Mutating a minibinder against a TY-Chap domain protein

The target was a TY-Chap central domain-containing protein from unclassified Actinomycetes.

Target sequence, possibly one domain of the protein: MTLIPNLVEQIPGRVLELGVEELRESLREILFNLDSAVEDLADGTMRIAYNNTAVFVDVGAQALGESIVRTLVTIASPVLREVVISSPLCEWIATNGWRYVFGHVTLDAFMGIGEIEFQHRLLGEHLEADEFEASVLAVVGTADQLVETLQARFGGLRYTD

Starting binder sequence: SELEELKEEMLEFLEEEFGEFGEVEFNEDTNSFVSYEDDKEIAEDLVEALAEEFEDELLELGNEIFIEVRPKYGKYRARILLQN

Predicted starting complex, target first:
Amino acid sequence: MTLIPNLVEQIPGRVLELGVEELRESLREILFNLDSAVEDLADGTMRIAYNNTAVFVDVGAQALGESIVRTLVTIASPVLREVVISSPLCEWIATNGWRYVFGHVTLDAFMGIGEIEFQHRLLGEHLEADEFEASVLAVVGTADQLVETLQARFGGLRYTD
Amino acid sequence: SELEELKEEMLEFLEEEFGEFGEVEFNEDTNSFVSYEDDKEIAEDLVEALAEEFEDELLELGNEIFIEVRPKYGKYRARILLQN
């Protein structure tokens, strides 16, 4: 029935780490089938390199309310880093960054310096292999397509730079 | 300029002190030194060493230093931003 041990449902803010680890291993098998060169990073994040970017998969827990904790799968691909934030960039992200079937564009900022990613999140408790696989391919593929286009317009560095 | 010469000195300092770890680059567009390190303590030592060695000279040239160490892409990004 489920590949994941039950979510910690009764203790506020608490995460059942065994469930997270079991899901991570299941997702790693899926990632390995996509690309046998999948890497495990020191923090447990899994990475597949692809063209001008990479896709990172993280499995963790997230408090969604006072007494609700869920396993969350975050799929992210870098698009650009070291981007000088400008009004045209913000406008582009605000009007275009959400119009994808899977995922959305994010802008993380530090003192006018921006980092752009393409991100998608999934609940892990009932995650189907087909949905996860489709999400991974959509995220990394979309990010890869955006790298050249956004770099040409807004500058910055690619993940692979 | 004096600032450009100082930036060169800062880069040489970092290459000499930290060259066996991550590669440190200066980004002209963001006006910052940036490095990605595997070890958090190394990332912190890098920004602290640069700040300790050059902060006074940078201030004399009208530049404040802002530092950030953040986890990114399975590593730690060390940043030293110059702002005048």

All structures and effects on binding described here were computed predictions rather than measurements.

In the first trial, Arg77His/Arg79Lys, placed in the starting binder as the reference, appeared strongly unfavorable to predicted binding. Both arginines lay on the binder's fourth strand. Arg77 had formed a salt bridge with target Glu115, while Arg79 had paired with target Glu82 and rested against Phe110 and Ile113. The variant could not be placed reliably on the target. Histidine is short and mostly uncharged, and lysine lacks arginine's flat guanidinium group, so either substitution could have disturbed these interactions.

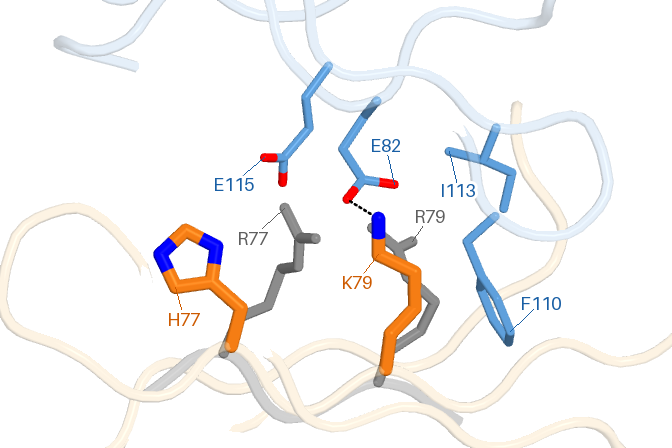
Arg77His/Arg79Lys beside target Glu82, Phe110, Ile113 and Glu115, with old side chains in gray, new ones in orange and target residues in blue. Throughout, dashed lines are the polar contacts of just the one model drawn; some don't hold up in repeat predictions, and the text doesn't count them.

The next change was Tyr36Arg/Arg70Trp/Arg77Glu, and the binder's modelled hold became much looser. Binder Arg70, on the third strand, had formed a salt bridge with target Asp108, and Tyr36, on the second, had grazed target Arg81 and Glu82. No dependable complex emerged. Plausibly, tryptophan removed a useful charge, glutamate repelled target Glu115, and the new arginine repelled target Arg81.

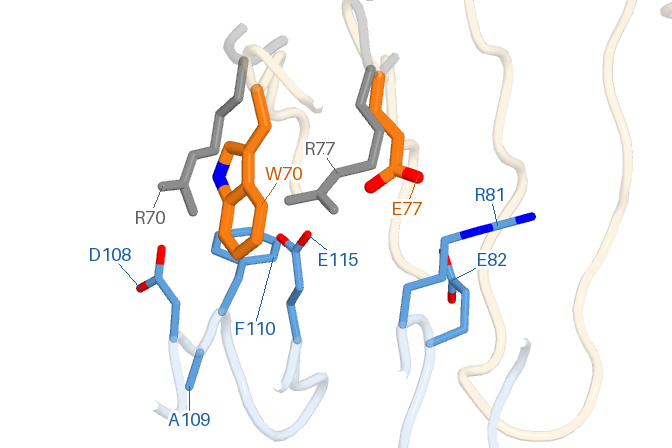
Arg70Trp and Arg77Glu near target Glu82, Asp108, Phe110 and Glu115.

When Asn27Glu/Glu68His was examined, predicted binding was greatly diminished. Binder Asn27, on the first strand, had only brushed target Glu82 and Leu157, and Glu68, on the third, had lain against target Phe110. The variant's position was uncertain. An acid beside Glu82 offered one explanation, although the histidine could also have contributed.

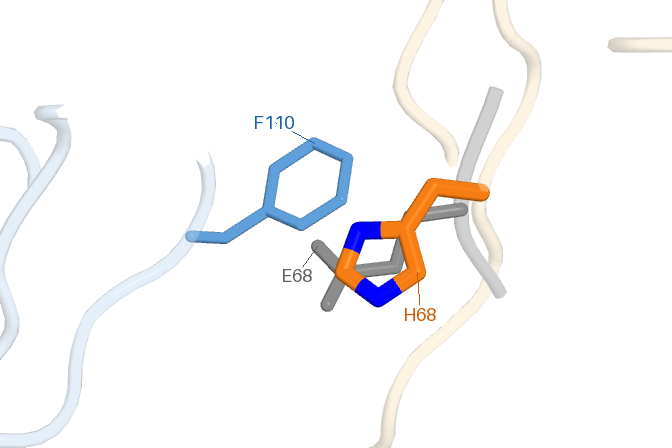
Glu68His beside target Phe110, with the variant laid onto the earlier design's pose.

Asn27Val/Arg70Lys, introduced into the reference, seemed favorable to predicted binding. Binder Val27 packed against target Glu82 and Leu157, which the asparagine had scarcely reached, and Lys70 preserved the salt bridge to target Asp108. Valine suits a strand and offers a compact nonpolar surface, so the added packing was a reasonable explanation, though neither mutation was tested alone. Both were carried forward in the new reference.

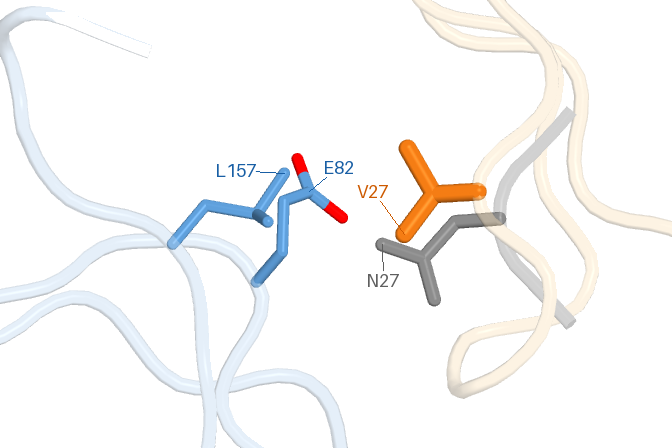
Asn27Val beside target Glu82 and Leu157.

With Glu8Ala/Glu68Gln, the modelled hold on the target grew tighter. Binder position 8, in the first helix, made no lasting contact with the target as either residue, and Gln68 lay against target Phe110 just as the glutamate had. The contacts therefore did not explain the gain. Shedding negative charge may have helped near an acidic target surface. This variant became the reference.

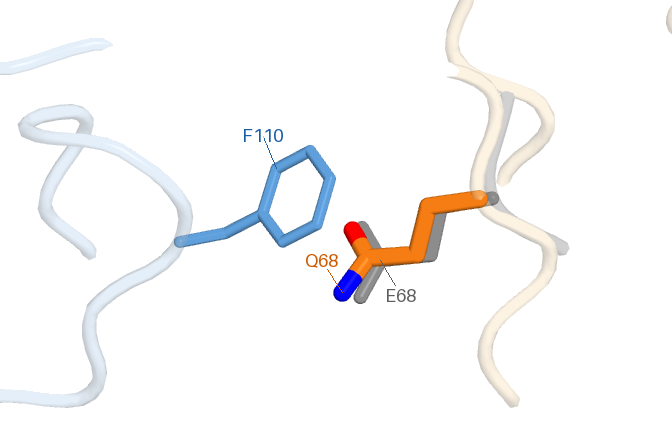
Glu68Gln beside target Phe110.

The following trial examined Arg79Tyr/Gln83Thr, which diminished predicted binding. Binder Tyr79 hydrogen-bonded to target Glu82 and packed against it and Phe110, but the salt bridge and the contact with Ile113 were gone. Thr83, on the same strand, lost the glutamine's faint contact with target Met111. Elsewhere, binder Ser32 gained a hydrogen bond to target Glu82, while binder Tyr73 let go of target Glu115. Neutral hydrogen bonds apparently made a poor substitute for the charged pair.

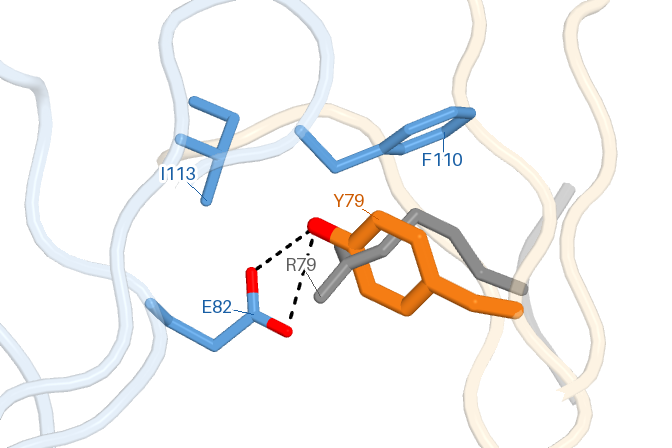
Arg79Tyr among target Glu82, Phe110 and Ile113.

Placed in the reference, Val34Lys/Tyr73Asp appeared highly unfavorable to computed binding. Binder Tyr73, in the loop between the third and fourth strands, had nestled against target Phe56, Pro78, Glu115 and Tyr159 and hydrogen-bonded to Glu115. Val34, on the second strand, had merely skimmed target Glu82. No credible binding arrangement was found. Replacing a broad aromatic ring with a small acid, in a largely nonpolar site bordered by glutamate, was the likelier cause.

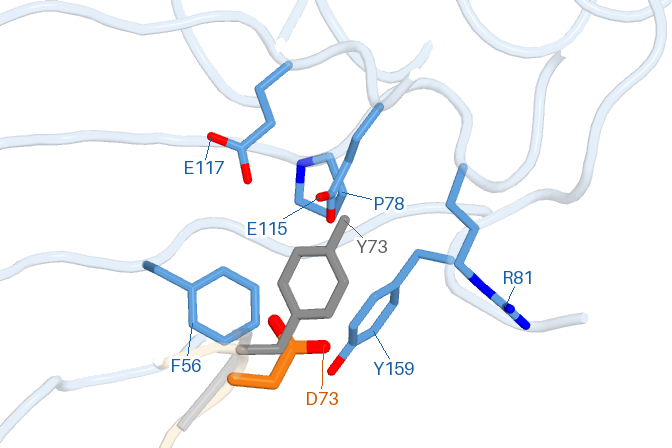
Tyr73Asp amid target Phe56, Pro78, Glu115 and Tyr159.

The change to Val27Phe/Arg79Phe left the predicted hold far looser. Binder Phe27 still touched target Glu82 and Leu157, and Phe79 still covered target Phe110 and Ile113, but it could not pair with Glu82. Binder Arg77 took up a salt bridge to that glutamate, while binder Thr30 lost its hydrogen bond to it. The result suggested that nonpolar packing alone was insufficient at position 79, although the bulk at position 27 may have shared the blame.

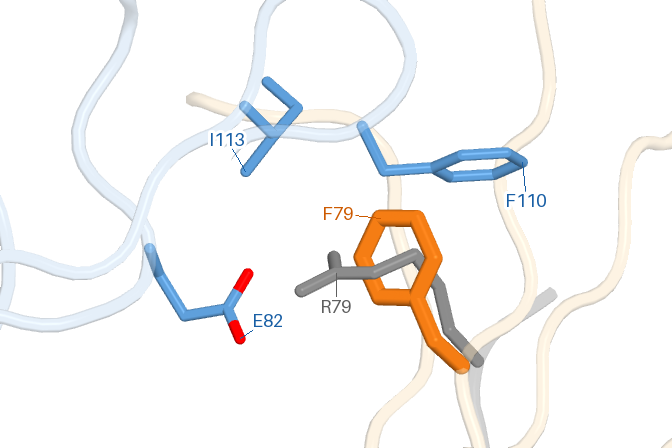
Arg79Phe beside target Glu82, Phe110 and Ile113.

On examination, Val27Ile/Tyr36Arg reduced modelled binding. Binder Ile27 kept valine's contacts with target Glu82 and Leu157. Tyr36, which in the reference packed against target Arg81, gave way to a positive charge close to that arginine, and binder Tyr73 shifted from target Glu115 to Glu117. Repulsion between the arginines seemed a more likely cause than isoleucine's extra carbon.

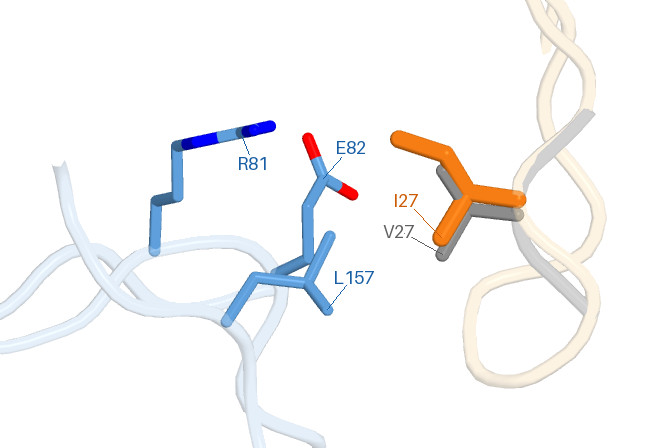
Val27Ile near target Arg81, Glu82 and Leu157.

Val27Ala/Phe66Leu, made in the reference, seemed very unfavorable to predicted binding. Binder Val27 had rested on target Glu82 and Leu157, and Phe66, on the third strand, on target Met111. The variant had no well-defined position on the target. Both replacements were smaller and may have left gaps at separate nonpolar contacts.

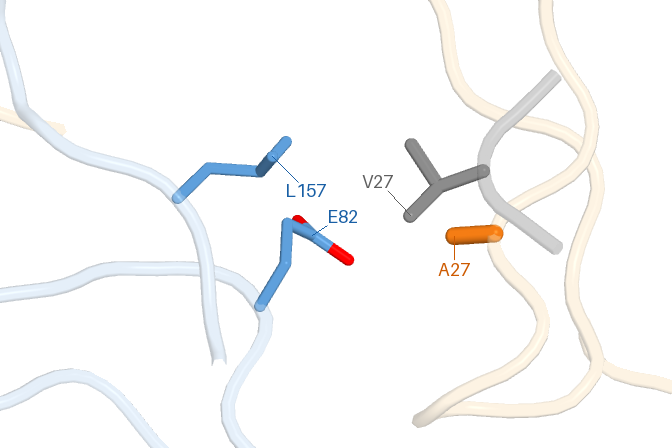
Val27Ala beside target Glu82 and Leu157, with the variant superimposed on the earlier design's pose.

Another change, Arg77Tyr/Arg79Asn, loosened the computed hold. Binder Tyr77 exchanged the salt bridge to target Glu115 for packing and a hydrogen bond with Glu82, and binder Lys70 picked up Glu115. Asn79 hardly reached target Glu82, Phe110 or Ile113, and binder Thr30 and Tyr73 lost their hydrogen bonds to the target. Asparagine probably lacked both the length and the charge needed to stand in for Arg79.

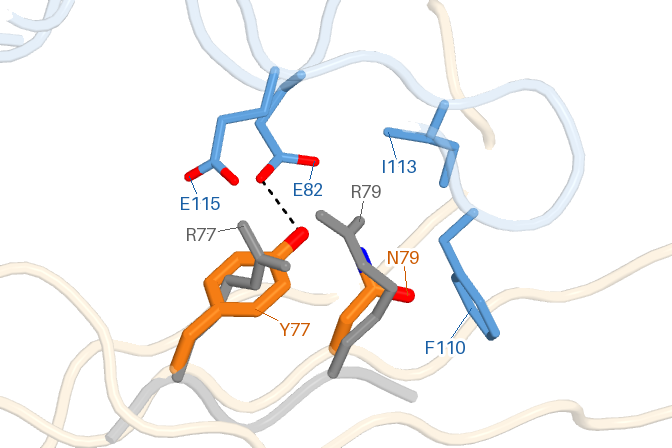
Arg77Tyr/Arg79Asn near target Glu82, Phe110, Ile113 and Glu115.

Val27Asp/Lys72Asn was examined next, and expected binding was sharply diminished. Binder Asp27 lost contact with target Leu157 and put a negative charge beside Glu82. In the reference, Lys72 on the third strand had bridged to target Glu115 and Glu117, whereas Asn72 offered only a hydrogen bond to Glu115. Binder Tyr73 also came away from target Glu115 and Tyr159. Both mutations presumably worsened the electrostatic match.

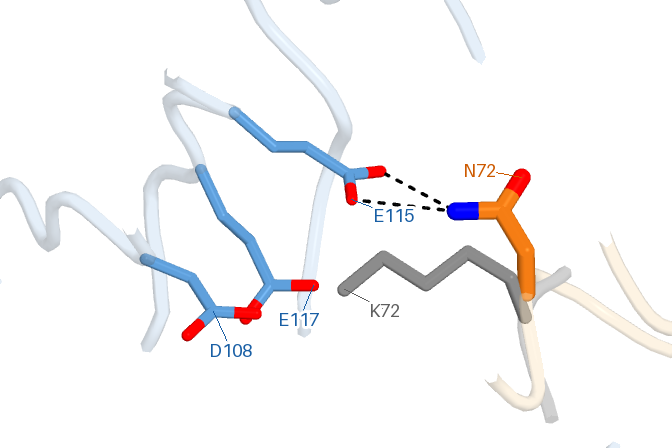
Lys72Asn near target Asp108, Glu115 and Glu117.

In the reference, Leu50Gly/Arg77Leu/Leu81His appeared favorable to modelled binding. Binder position 50, in the second helix, had no persistent target contact before or after. His81, on the fourth strand, packed against target Met111 and Ile113 as the leucine had. Leu77 only grazed target Glu115, but binder Lys70 formed a salt bridge with that residue, and binder Tyr73 traded Glu115 for target Arg81. The Arg77 salt bridge was thus dispensable here, perhaps because the lysine covered for it. The contacts did not single out a cause for the gain, and all three mutations entered the new reference.

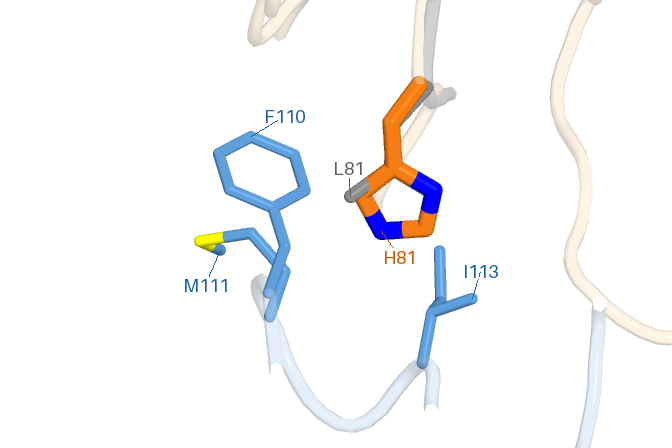
Leu81His beside target Phe110, Met111 and Ile113.

Changing the binder by Thr30Met/His81Leu made its predicted hold much looser. Thr30, in the loop after the first strand, had hydrogen-bonded to target Glu82 and packed against it and Ile113, while His81 had touched target Met111 and Ile113. No trustworthy complex was obtained. Because earlier references had accommodated Leu81, suspicion fell mainly on methionine, which is longer than threonine and lacks its hydroxyl.

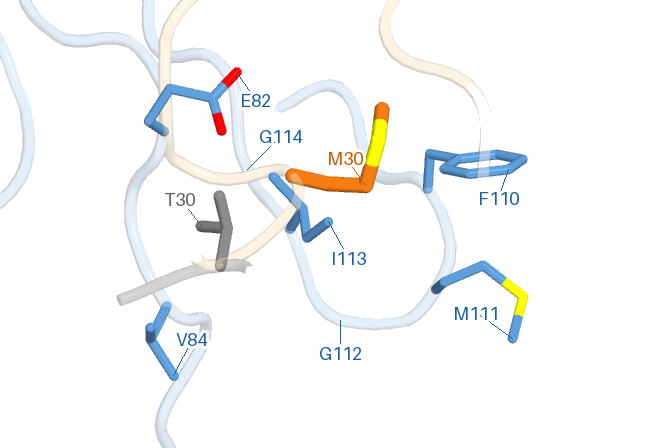
Thr30Met near target Glu82, Val84 and Ile113, with the variant overlaid on the earlier design's pose.

The trial of Tyr36Gln/Lys72Pro showed diminished binding in the prediction. Binder Gln36 failed to maintain the tyrosine's contact with target Arg81, and Pro72 gave up the salt bridges to target Glu115 and Glu117. Binder Tyr73 moved from target Arg81 to hydrogen-bond with Glu117, apparently without making up the loss. Proline also lacks a backbone hydrogen-bond donor and may have strained the strand.

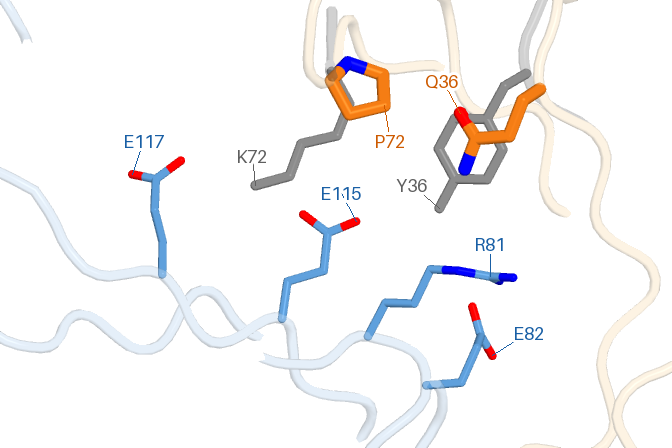
Tyr36Gln/Lys72Pro near target Arg81, Glu82, Glu115 and Glu117.

Asp29Ala/Asn63Tyr/Ile67Leu, placed in the reference, seemed essentially inconsequential for predicted binding. Before and after, binder loop position 29 just brushed target Val84, loop position 63 made no regular contact, and strand position 67 only skimmed target Phe110. Such peripheral positions probably had little to gain or lose, and the reference was retained.

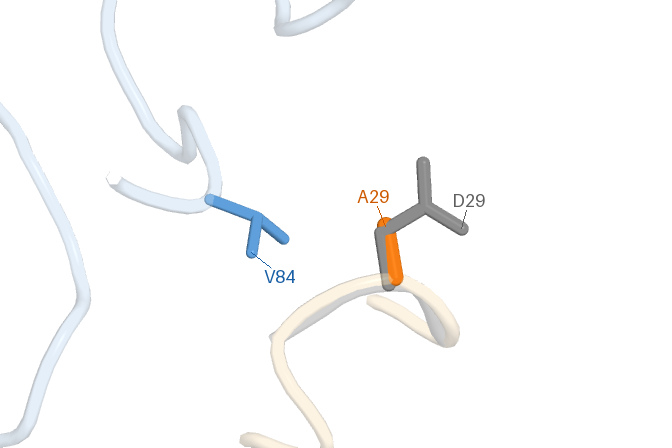
Asp29Ala beside target Val84.

With the change Ser32Asp/Ile67Leu/Leu77Ala, the modelled hold was far looser. Binder Ser32, on the second strand, had lightly touched target Ile113. Asp32 packed against that residue but brought its charge close to target Glu82. Ala77 lost leucine's marginal contact with target Glu115, binder Tyr73 left target Arg81, and Leu67 remained peripheral. Since Ile67Leu had been tolerated in the preceding trial, repulsion at position 32 was the leading explanation, with the smaller residue at 77 a possible contributor.

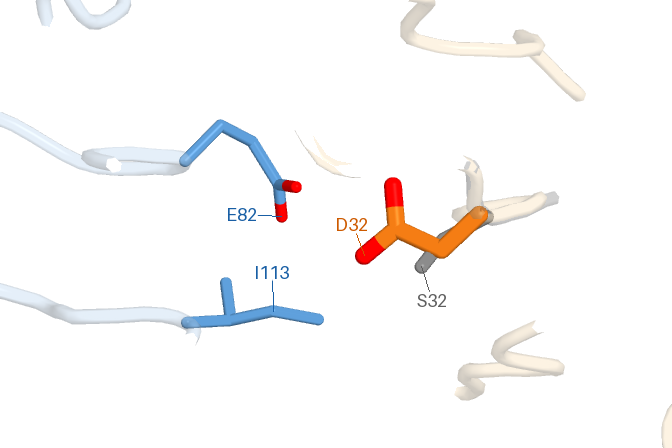
Ser32Asp beside target Glu82 and Ile113.

The best design overall carried Glu8Ala/Asn27Val/Leu50Gly/Glu68Gln/Arg70Lys/Arg77Leu/Leu81His. It had a confidently modelled interface and was predicted to bind far better than the starting binder.

Final binder sequence: SELEELKAEMLEFLEEEFGEFGEVEFVEDTNSFVSYEDDKEIAEDLVEAGAEEFEDELLELGNEIFIQVKPKYGKYLARIHLQN

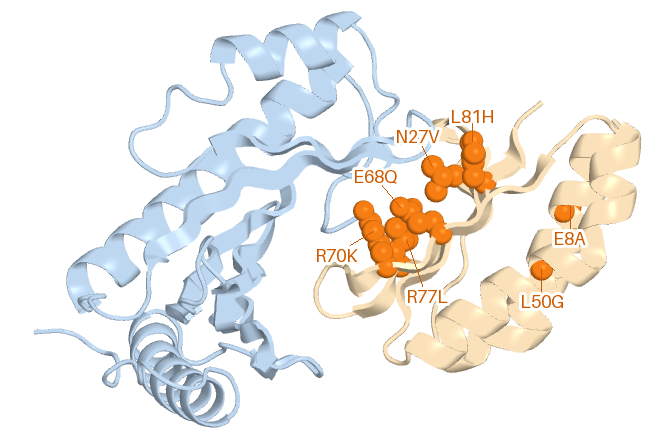
The whole final complex, with the target in pale blue, the binder in pale orange and side chains that differ from the start as orange spheres.

The predictions favored a binder that met the target's acidic residues with well-placed positive charges: Lys70 for target Asp108 and Glu115, Lys72 for Glu115 and Glu117, and Arg79 for Glu82. Arginine seemed to suit position 79 because it could also pack against target Phe110 and Ile113, and every variant that replaced it fared worse. Position 77 did not need a charge in the best design, where it held leucine.

Around these charges, the predictions favored aromatic rings at binder position 73, against target Phe56, Pro78, Arg81 and Tyr159, at 36, against Arg81, and at 66, against Met111. They also favored a compact valine at 27 by target Leu157, a small hydroxyl-bearing threonine at 30 by Glu82, a neutral glutamine at 68 on Phe110, and histidine at 81 on Met111 and Ile113. They argued against acids at binder positions 27 and 32 near target Glu82, a positive charge at 36 near target Arg81, and the loss of Lys72 or Tyr73. Because mutations were always tested in groups, each of these preferences remained an inference.